Client: What chemical problem does this site on the polymer-forming cytoskeletal protein from Comamonas pose?

Consultant: Its strands and connecting loop mix hydrophobic side chains, charges of both signs and exposed backbone. A binder has to cover the greasy parts while replacing the hydrogen bonds that polar groups make with water. Every structure and binding effect here comes from computational prediction, not measurement.

Client: The target sequence is: MSTFEIDFQEQNIRARVPAGSELTGSIAYSTGLLLEGKVSGNLQLNGSLVLLQSGHLDGMVEIHGDAYVLGQMSVEKALIHGVLHIGTGAAVSGFVQARDFQLHAGADVSASLNRLT

The starting design, a 69-residue minibinder, is: RRRLRELEERLYPELVRAFFPDGNPEYVPGFRPLDEDRRRFRLEARYGGKRYVFVYSADADDFELVSSR

Folding the sequences together gives this model.
Amino acid sequence: MSTFEIDFQEQNIRARVPAGSELTGSIAYSTGLLLEGKVSGNLQLNGSLVLLQSGHLDGMVEIHGDAYVLGQMSVEKALIHGVLHIGTGAAVSGFVQARDFQLHAGADVSASLNRLT
Amino acid sequence: RRRLRELEERLYPELVRAFFPDGNPEYVPGFRPLDEDRRRFRLEARYGGKRYVFVYSADADDFELVSSR
């Protein structure tokens, strides 16, 4: 399974939710997030998201950066101000808006995807 | 019919650039208008074993991915 080449410093990723952790509620980070565990509810990032294969993200999402999705993202609505990359084996459902998209072969996309103006 | 084919030929490369910029999706025939006044059009591509259905809106001059299977 292919992985993205991601420079965490360039993507301002300074927070991590490790595998086995589960956060629920309204969660905000002033930087990007490496998500290996589960987040449910409302997520706001002032940086990019890296959602690894073990990661799960459910609910309402706003990302001021790019998003790299290798795990499972099940949203009511996601707003991504940068590029949404959906990798091989990733699952994305719900309603998603992003500046641009990059769908990789083998992505499991059941979401509605619209580009921002 | 000739104008419809010309629109199809323009739109598919734009769709590929919008959603599959580093890929080479297979074109799936079935381009057609979705309204009598020809404001919305259906396109389909196959990529990585999945079929993706898009709607092009002439008013927005952009695509929405509306389903995959």

The first trial is Y47V, in the binder's first strand. How does it fare?

Consultant: It is predicted to be strongly deleterious. The binder's Tyr47 rests against the target's His104 and Ala105, and with valine the model finds no reliable bound arrangement. A short, branched side chain probably cannot cover the same surface as the ring.

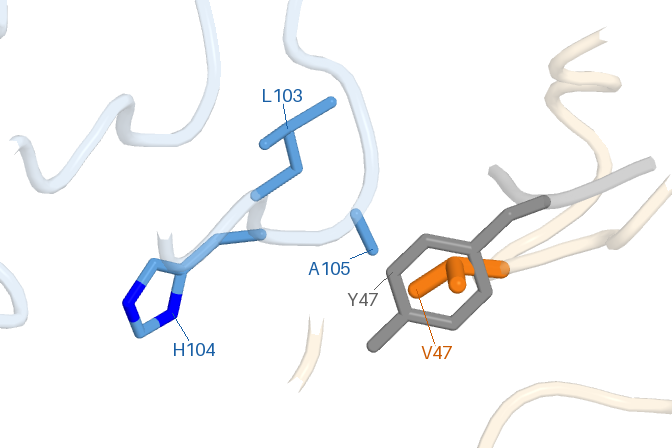
Y47V beside target Leu103, His104 and Ala105, with the old side chain gray, the new one orange and target residues blue. In every panel, a dashed line is a polar contact in that particular model; the text follows the consensus of the predictions, so the two can differ.

Client: What about A18I, in the first helix?

Consultant: By the model, that variant is far less likely to bind. Ala18 lies against the target's Arg115, while the isoleucine version cannot be placed with confidence. There may be little room here beyond a methyl group.

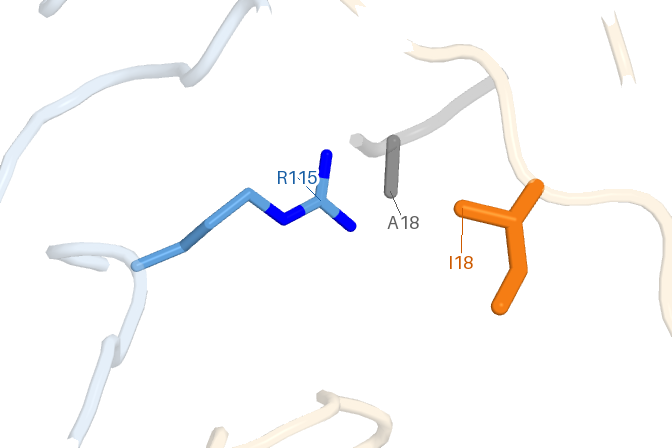
A18I laid onto the earlier design's pose, with target Arg115.

Client: And K50R, in the second strand?

Consultant: The prediction is neutral. Lys50 forms a salt bridge with the target's Asp108. Arginine keeps it, touches Gly106 and hydrogen-bonds to the backbone of Ala107. Either positive side chain seems to serve, and lysine stays.

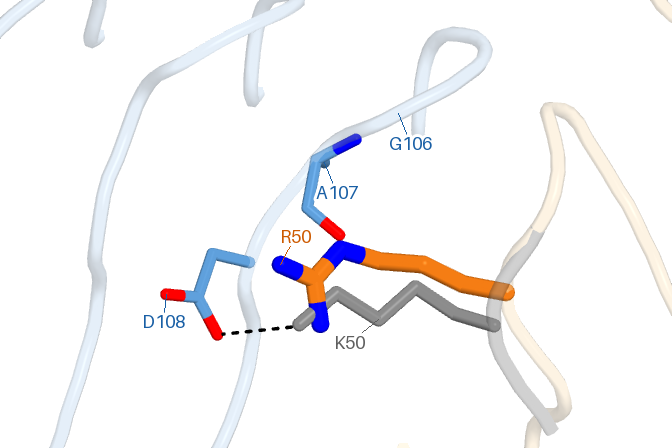
K50R with target Gly106, Ala107 and Asp108.

Client: What does F19Y do in the first helix?

Consultant: It too is predicted to be neutral. Both rings contact the target's Phe101 and Leu113, and both residues pair their backbone with Leu103. Tyrosine adds a hydrogen bond to the Leu113 backbone, which may only repay the cost of taking its hydroxyl out of water. Phe19 remains.

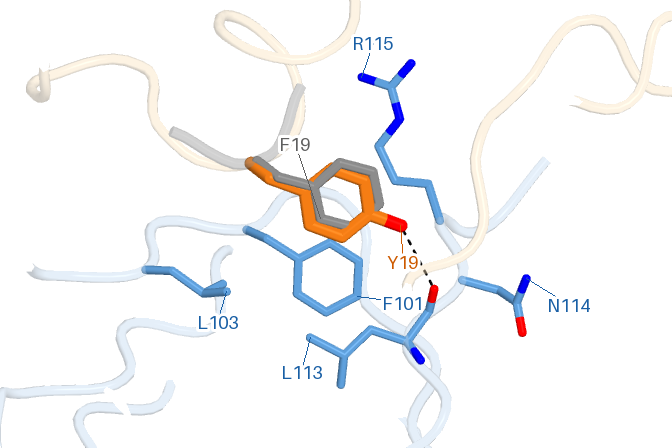
F19Y with target Phe101, Leu103, Leu113 and Arg115.

Client: How does A18V compare with the current lead?

Consultant: Binding becomes much less likely, by the model. Alanine's contact with the target's Arg115 gives way to an uncertain placement of the whole binder. Valine is smaller than isoleucine but may still crowd this spot, and both branch near the backbone, which helices tend to dislike.

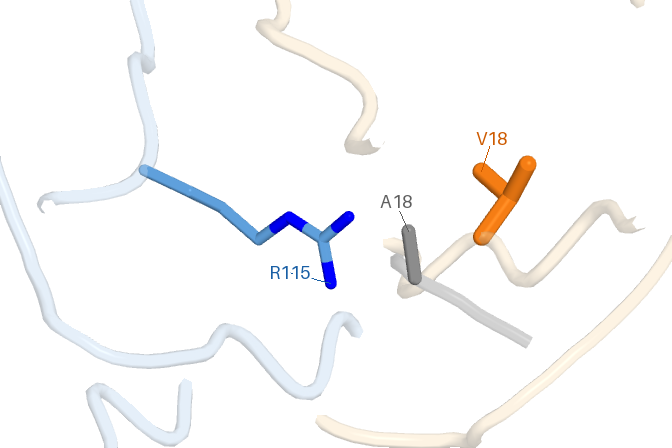
A18V laid onto the earlier design's pose, with target Arg115.

Client: And A18E?

Consultant: That is predicted to be deleterious, though less severely. Glutamate could in principle pair with the target's Arg115, but no trustworthy pose emerges to support that. Opposite charge apparently does not make up for losing alanine's compact fit.

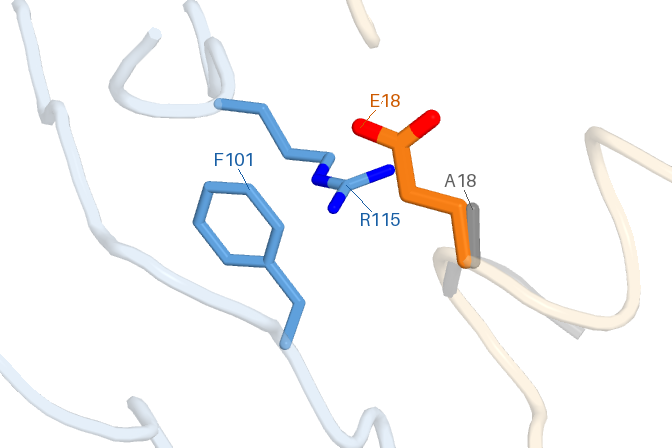
A18E with target Phe101 and Arg115.

Client: What happens with R38E, in a binder loop?

Consultant: The model sees essentially no change. Neither arginine nor glutamate makes a lasting contact with the target here, which probably explains why reversing the charge matters so little. The mutation is not kept.

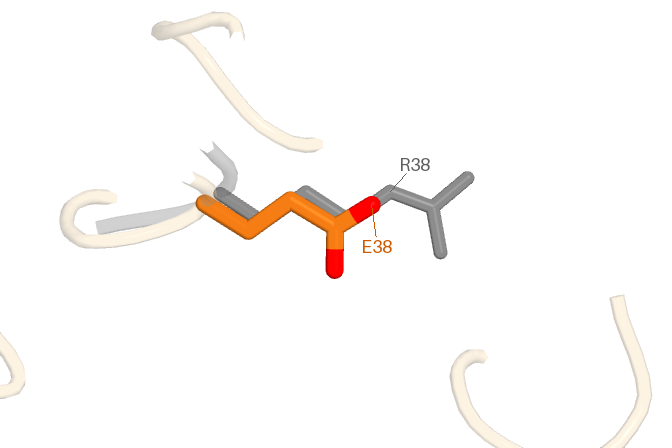
R38E, with no target residue close enough to be drawn.

Client: What about S68N, in the binder's C-terminal tail?

Consultant: It is predicted to be beneficial and becomes the current lead. Ser68 hydrogen-bonds to the backbone of the target's Val109, whereas asparagine only grazes Val109 and Ser110. Elsewhere, the binder's Tyr47 gains a backbone hydrogen bond with the target's Gly106, which Lys50 now touches too. The benefit may come from a shift in how the binder sits.

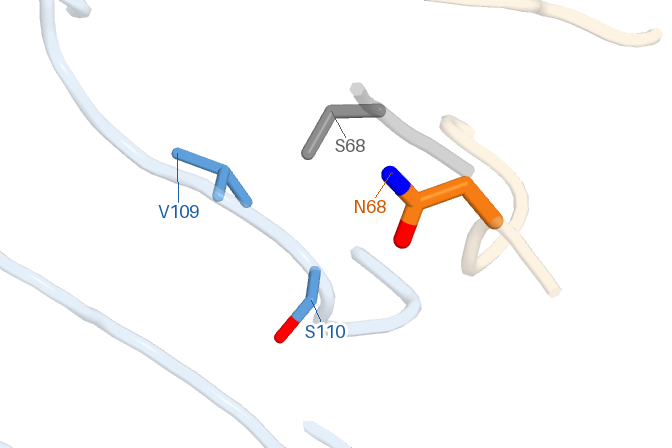
S68N with target Val109 and Ser110, the old binder laid onto the new pose.

Client: And S67G, next door?

Consultant: This variant is more likely to bind, by the model, so the current lead now carries S68N and S67G. Serine only brushes the target's Ser110 and Ala111, and glycine does much the same while reaching Ser112. However, the binder's Asn68 gains a backbone hydrogen bond with Ser110, and Asp22 bonds to the target's Gln102, while Glu64 loses its bond to Asn114. Glycine's flexibility may let the tail settle against the target backbone.

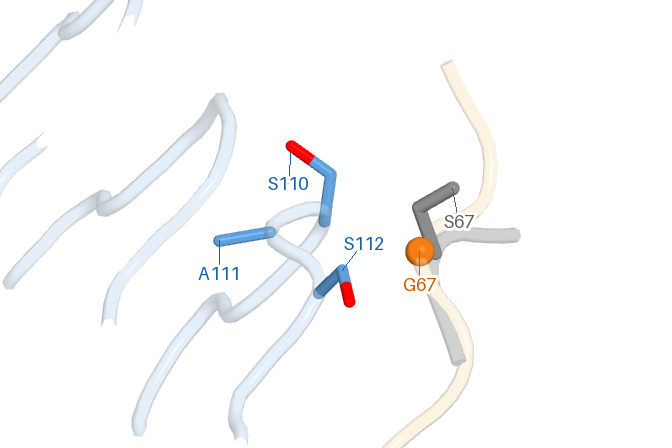
S67G with target Ser110, Ala111 and Ser112.

Client: How does Y47V do on this background?

Consultant: Again, a strongly deleterious effect is predicted. Tyr47 now combines its packing on the target's His104 and Ala105 with the Gly106 backbone bond, and valine leaves the binding geometry unresolved. The altered tail does not appear to compensate for the missing ring.

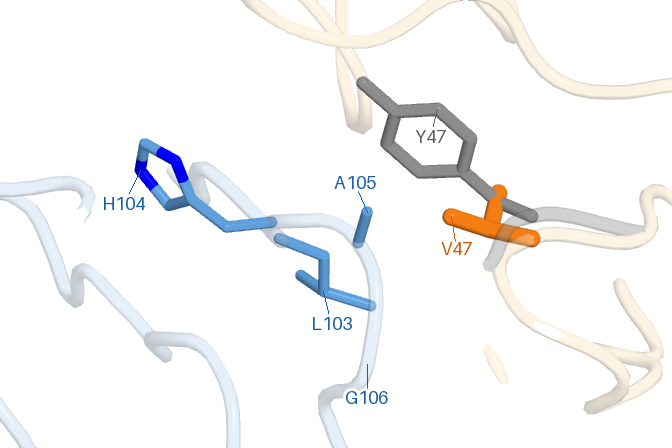
Y47V with target Leu103, His104, Ala105 and Gly106.

Client: What about L65A, in the third strand?

Consultant: The model makes it far less likely to bind. Leu65 nestles against the target's Val109 and Leu113 and pairs with the Leu113 backbone. Alanine yields no dependable complex. It could still offer the backbone bond, so the lost hydrophobic bulk is the likelier cause.

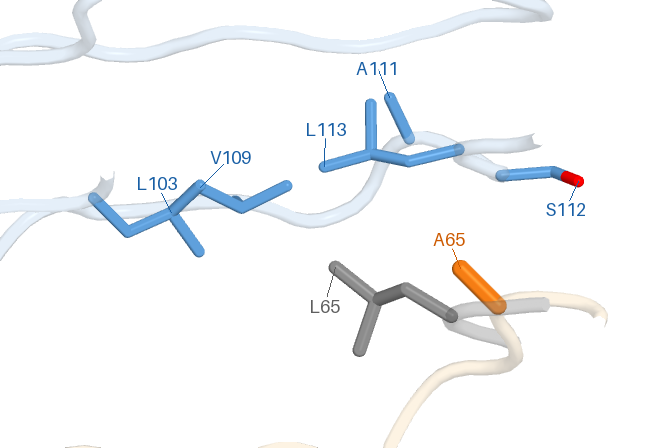
L65A laid onto the earlier design's pose, with target Val109, Ala111 and Leu113.

Client: And F63L, in the same strand?

Consultant: It is predicted to be highly deleterious. Phe63 makes only glancing contact with the target's Leu113, yet the leucine variant has no convincing pose. The contacts do not explain this, though the ring might support the binder's own fold.

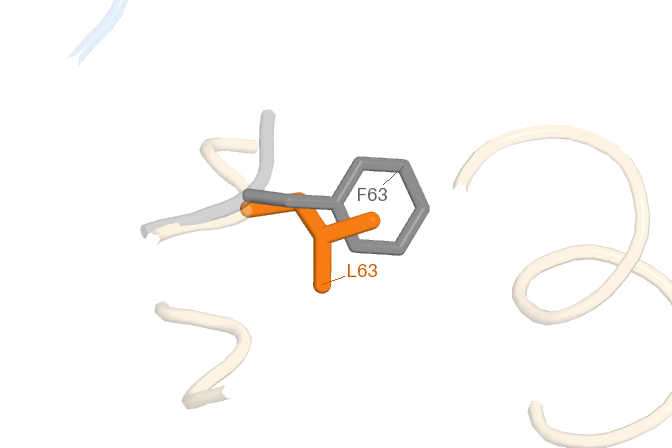
F63L, with no target residue close enough to be drawn.

Client: What does P21Q do, in the loop after the first helix?

Consultant: The prediction is beneficial, and it joins the two tail mutations in the current lead. Proline simply rests on the target's Gln102. Glutamine keeps that contact and hydrogen-bonds to the Phe101 backbone. The binder's Ala18 also gains a backbone bond with Phe101, and Lys50 recovers its salt bridge to Asp108. Replacing a rigid ring that cannot donate hydrogen bonds plausibly helps this loop satisfy the target strand.

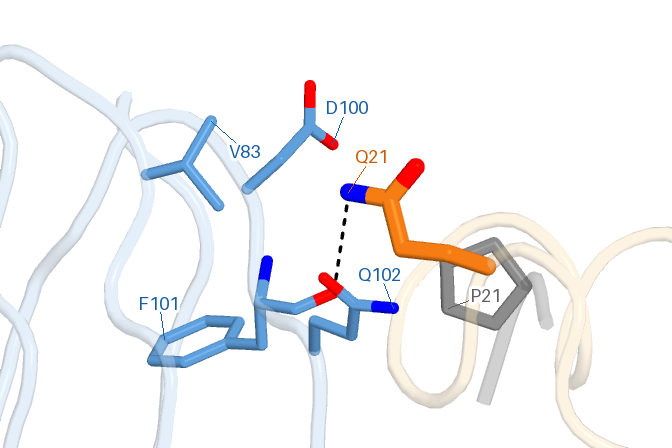
P21Q with target Val83, Asp100, Phe101 and Gln102.

Client: How about Y47H?

Consultant: Histidine is less likely to bind, by the model. It preserves tyrosine's contacts with the target's His104, Ala105 and Gly106 and even adds a hydrogen bond to the Ala105 backbone, while the binder's Phe19 reaches Arg115. Those contacts do not account for the decline. Together with valine, the result suggests a preference for the larger ring.

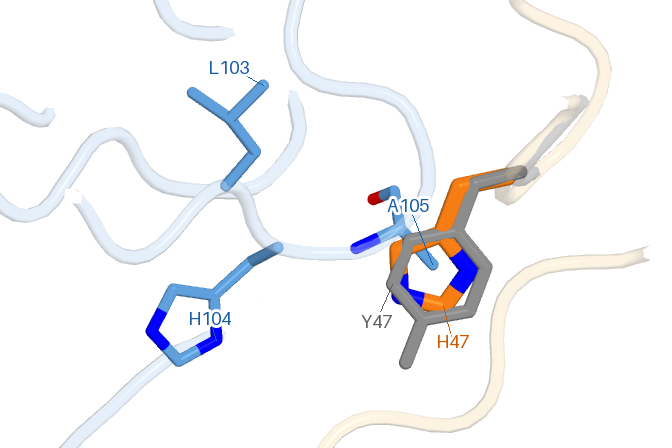
Y47H with target Leu103, His104 and Ala105.

Client: And F19L?

Consultant: That mutation is predicted to be very deleterious. Phe19 lies against the target's Phe101 and Leu113, and with leucine the model cannot settle on a pose. Since tyrosine is tolerated, the site seems to need a broad aromatic face, with hydrophobicity alone falling short.

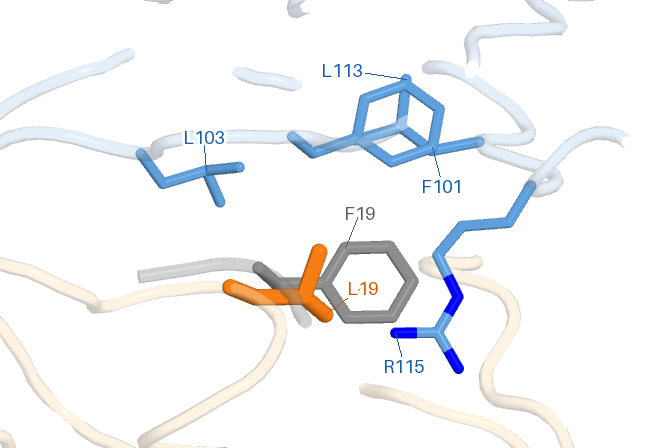
F19L with target Phe101, Leu103, Leu113 and Arg115.

Client: What happens with L65Q?

Consultant: Predicted binding becomes far less likely. Leucine's fit against the target's Val109 and Leu113 is replaced by no credible arrangement. Glutamine is roughly similar in size, but its amide is probably ill suited to these nonpolar neighbors.

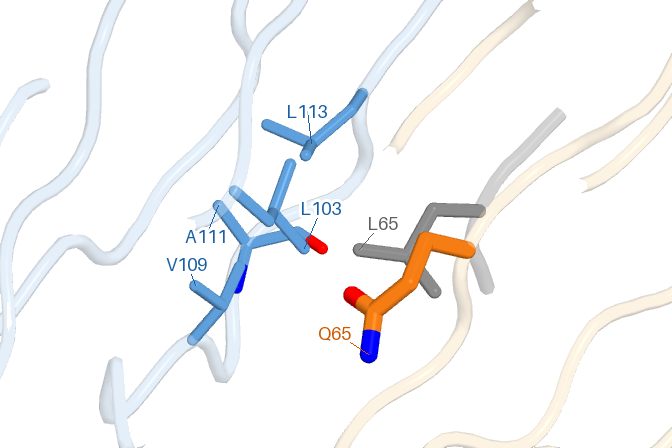
L65Q with target Leu103, Val109, Ala111 and Leu113.

Client: And L65Y?

Consultant: It is predicted to be deleterious, though milder than alanine or glutamine. Tyrosine keeps leucine's contacts and hydrogen-bonds to the backbone of the target's Val109. Some new contacts appear elsewhere, but the binder's Tyr52 loses its packing on Val109, and Asn68 loses its backbone bond with Ser110. The bigger ring may cover the patch at the price of displacing its neighbors.

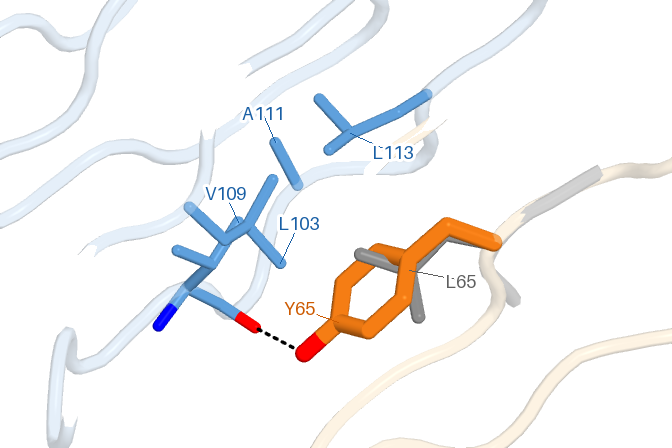
L65Y with target Leu103, Val109, Ala111 and Leu113.

Client: What about Q21L?

Consultant: By the model, leucine is much less likely to bind. It still touches the target's Gln102 but loses glutamine's hydrogen bond to the Phe101 backbone. The Lys50 salt bridge to Asp108 and the Asn68 bond to Ser110 also disappear. With both proline and leucine trailing glutamine, the polar amide looks like the useful feature.

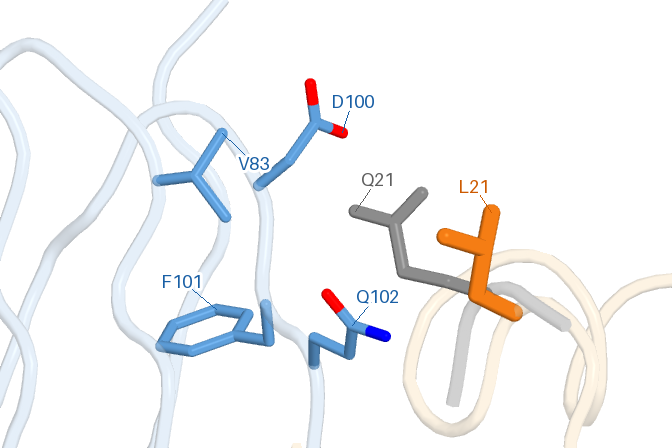
Q21L with target Val83, Asp100, Phe101 and Gln102.

Client: And A18R?

Consultant: The predicted effect is strongly deleterious. Arginine still contacts the target's Arg115, but brings two positive charges together and loses alanine's backbone bond with Phe101. The binder's Glu64 regains its bond to Asn114, apparently to little avail. Repulsion probably adds to the crowding suggested by every larger residue tried here.

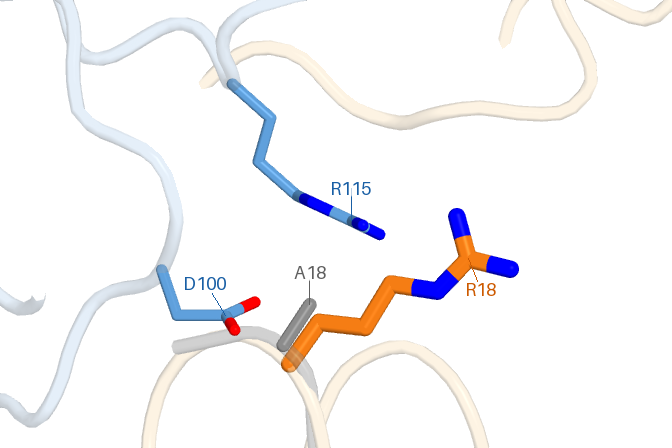
A18R with target Asp100 and Arg115.

Client: Which design is best overall?

Consultant: The one carrying P21Q, S67G and S68N. By the model, it is far more likely to bind than the start, and its interface is predicted with confidence.

Its sequence is: RRRLRELEERLYPELVRAFFQDGNPEYVPGFRPLDEDRRRFRLEARYGGKRYVFVYSADADDFELVGNR

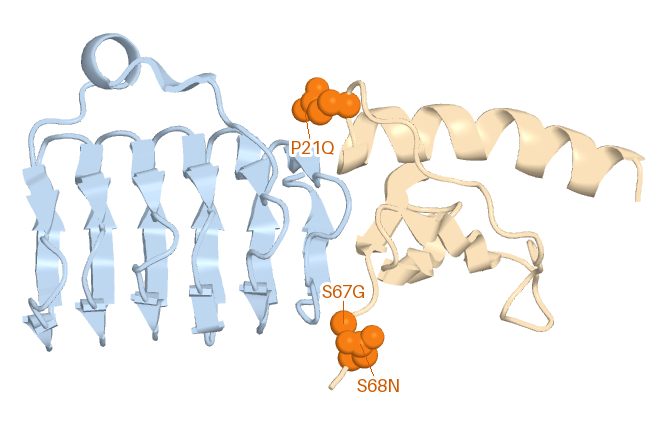
The final complex, with the target pale blue, the binder pale orange and side chains that differ from the start as orange spheres.

Client: So what does this target want from a binder?

Consultant: The predictions favor hydrophobic cover for the target's Phe101, Leu103, Val109 and Leu113, bordered by hydrogen bonds to its backbone. On the binder, that means phenylalanine or tyrosine at 19 and leucine at 65, with tyrosine at 47 against the target's His104 and Ala105. Binder Phe20, Tyr52, Asp62 and Glu64 also contribute contacts, though none is varied here.

Around that core, the model prefers alanine at 18, glutamine at 21, lysine or arginine at 50 facing the target's Asp108, and glycine and asparagine at 67 and 68. Phe63 is best retained despite its slight contact.

The predictions argue against enlarging position 18, especially with positive charge, shrinking the rings at 19, 47 or 63, putting leucine at 21, and making 65 small, polar or bulky. An extra hydrogen bond alone is no assurance of better predicted binding, as Y47H and L65Y show.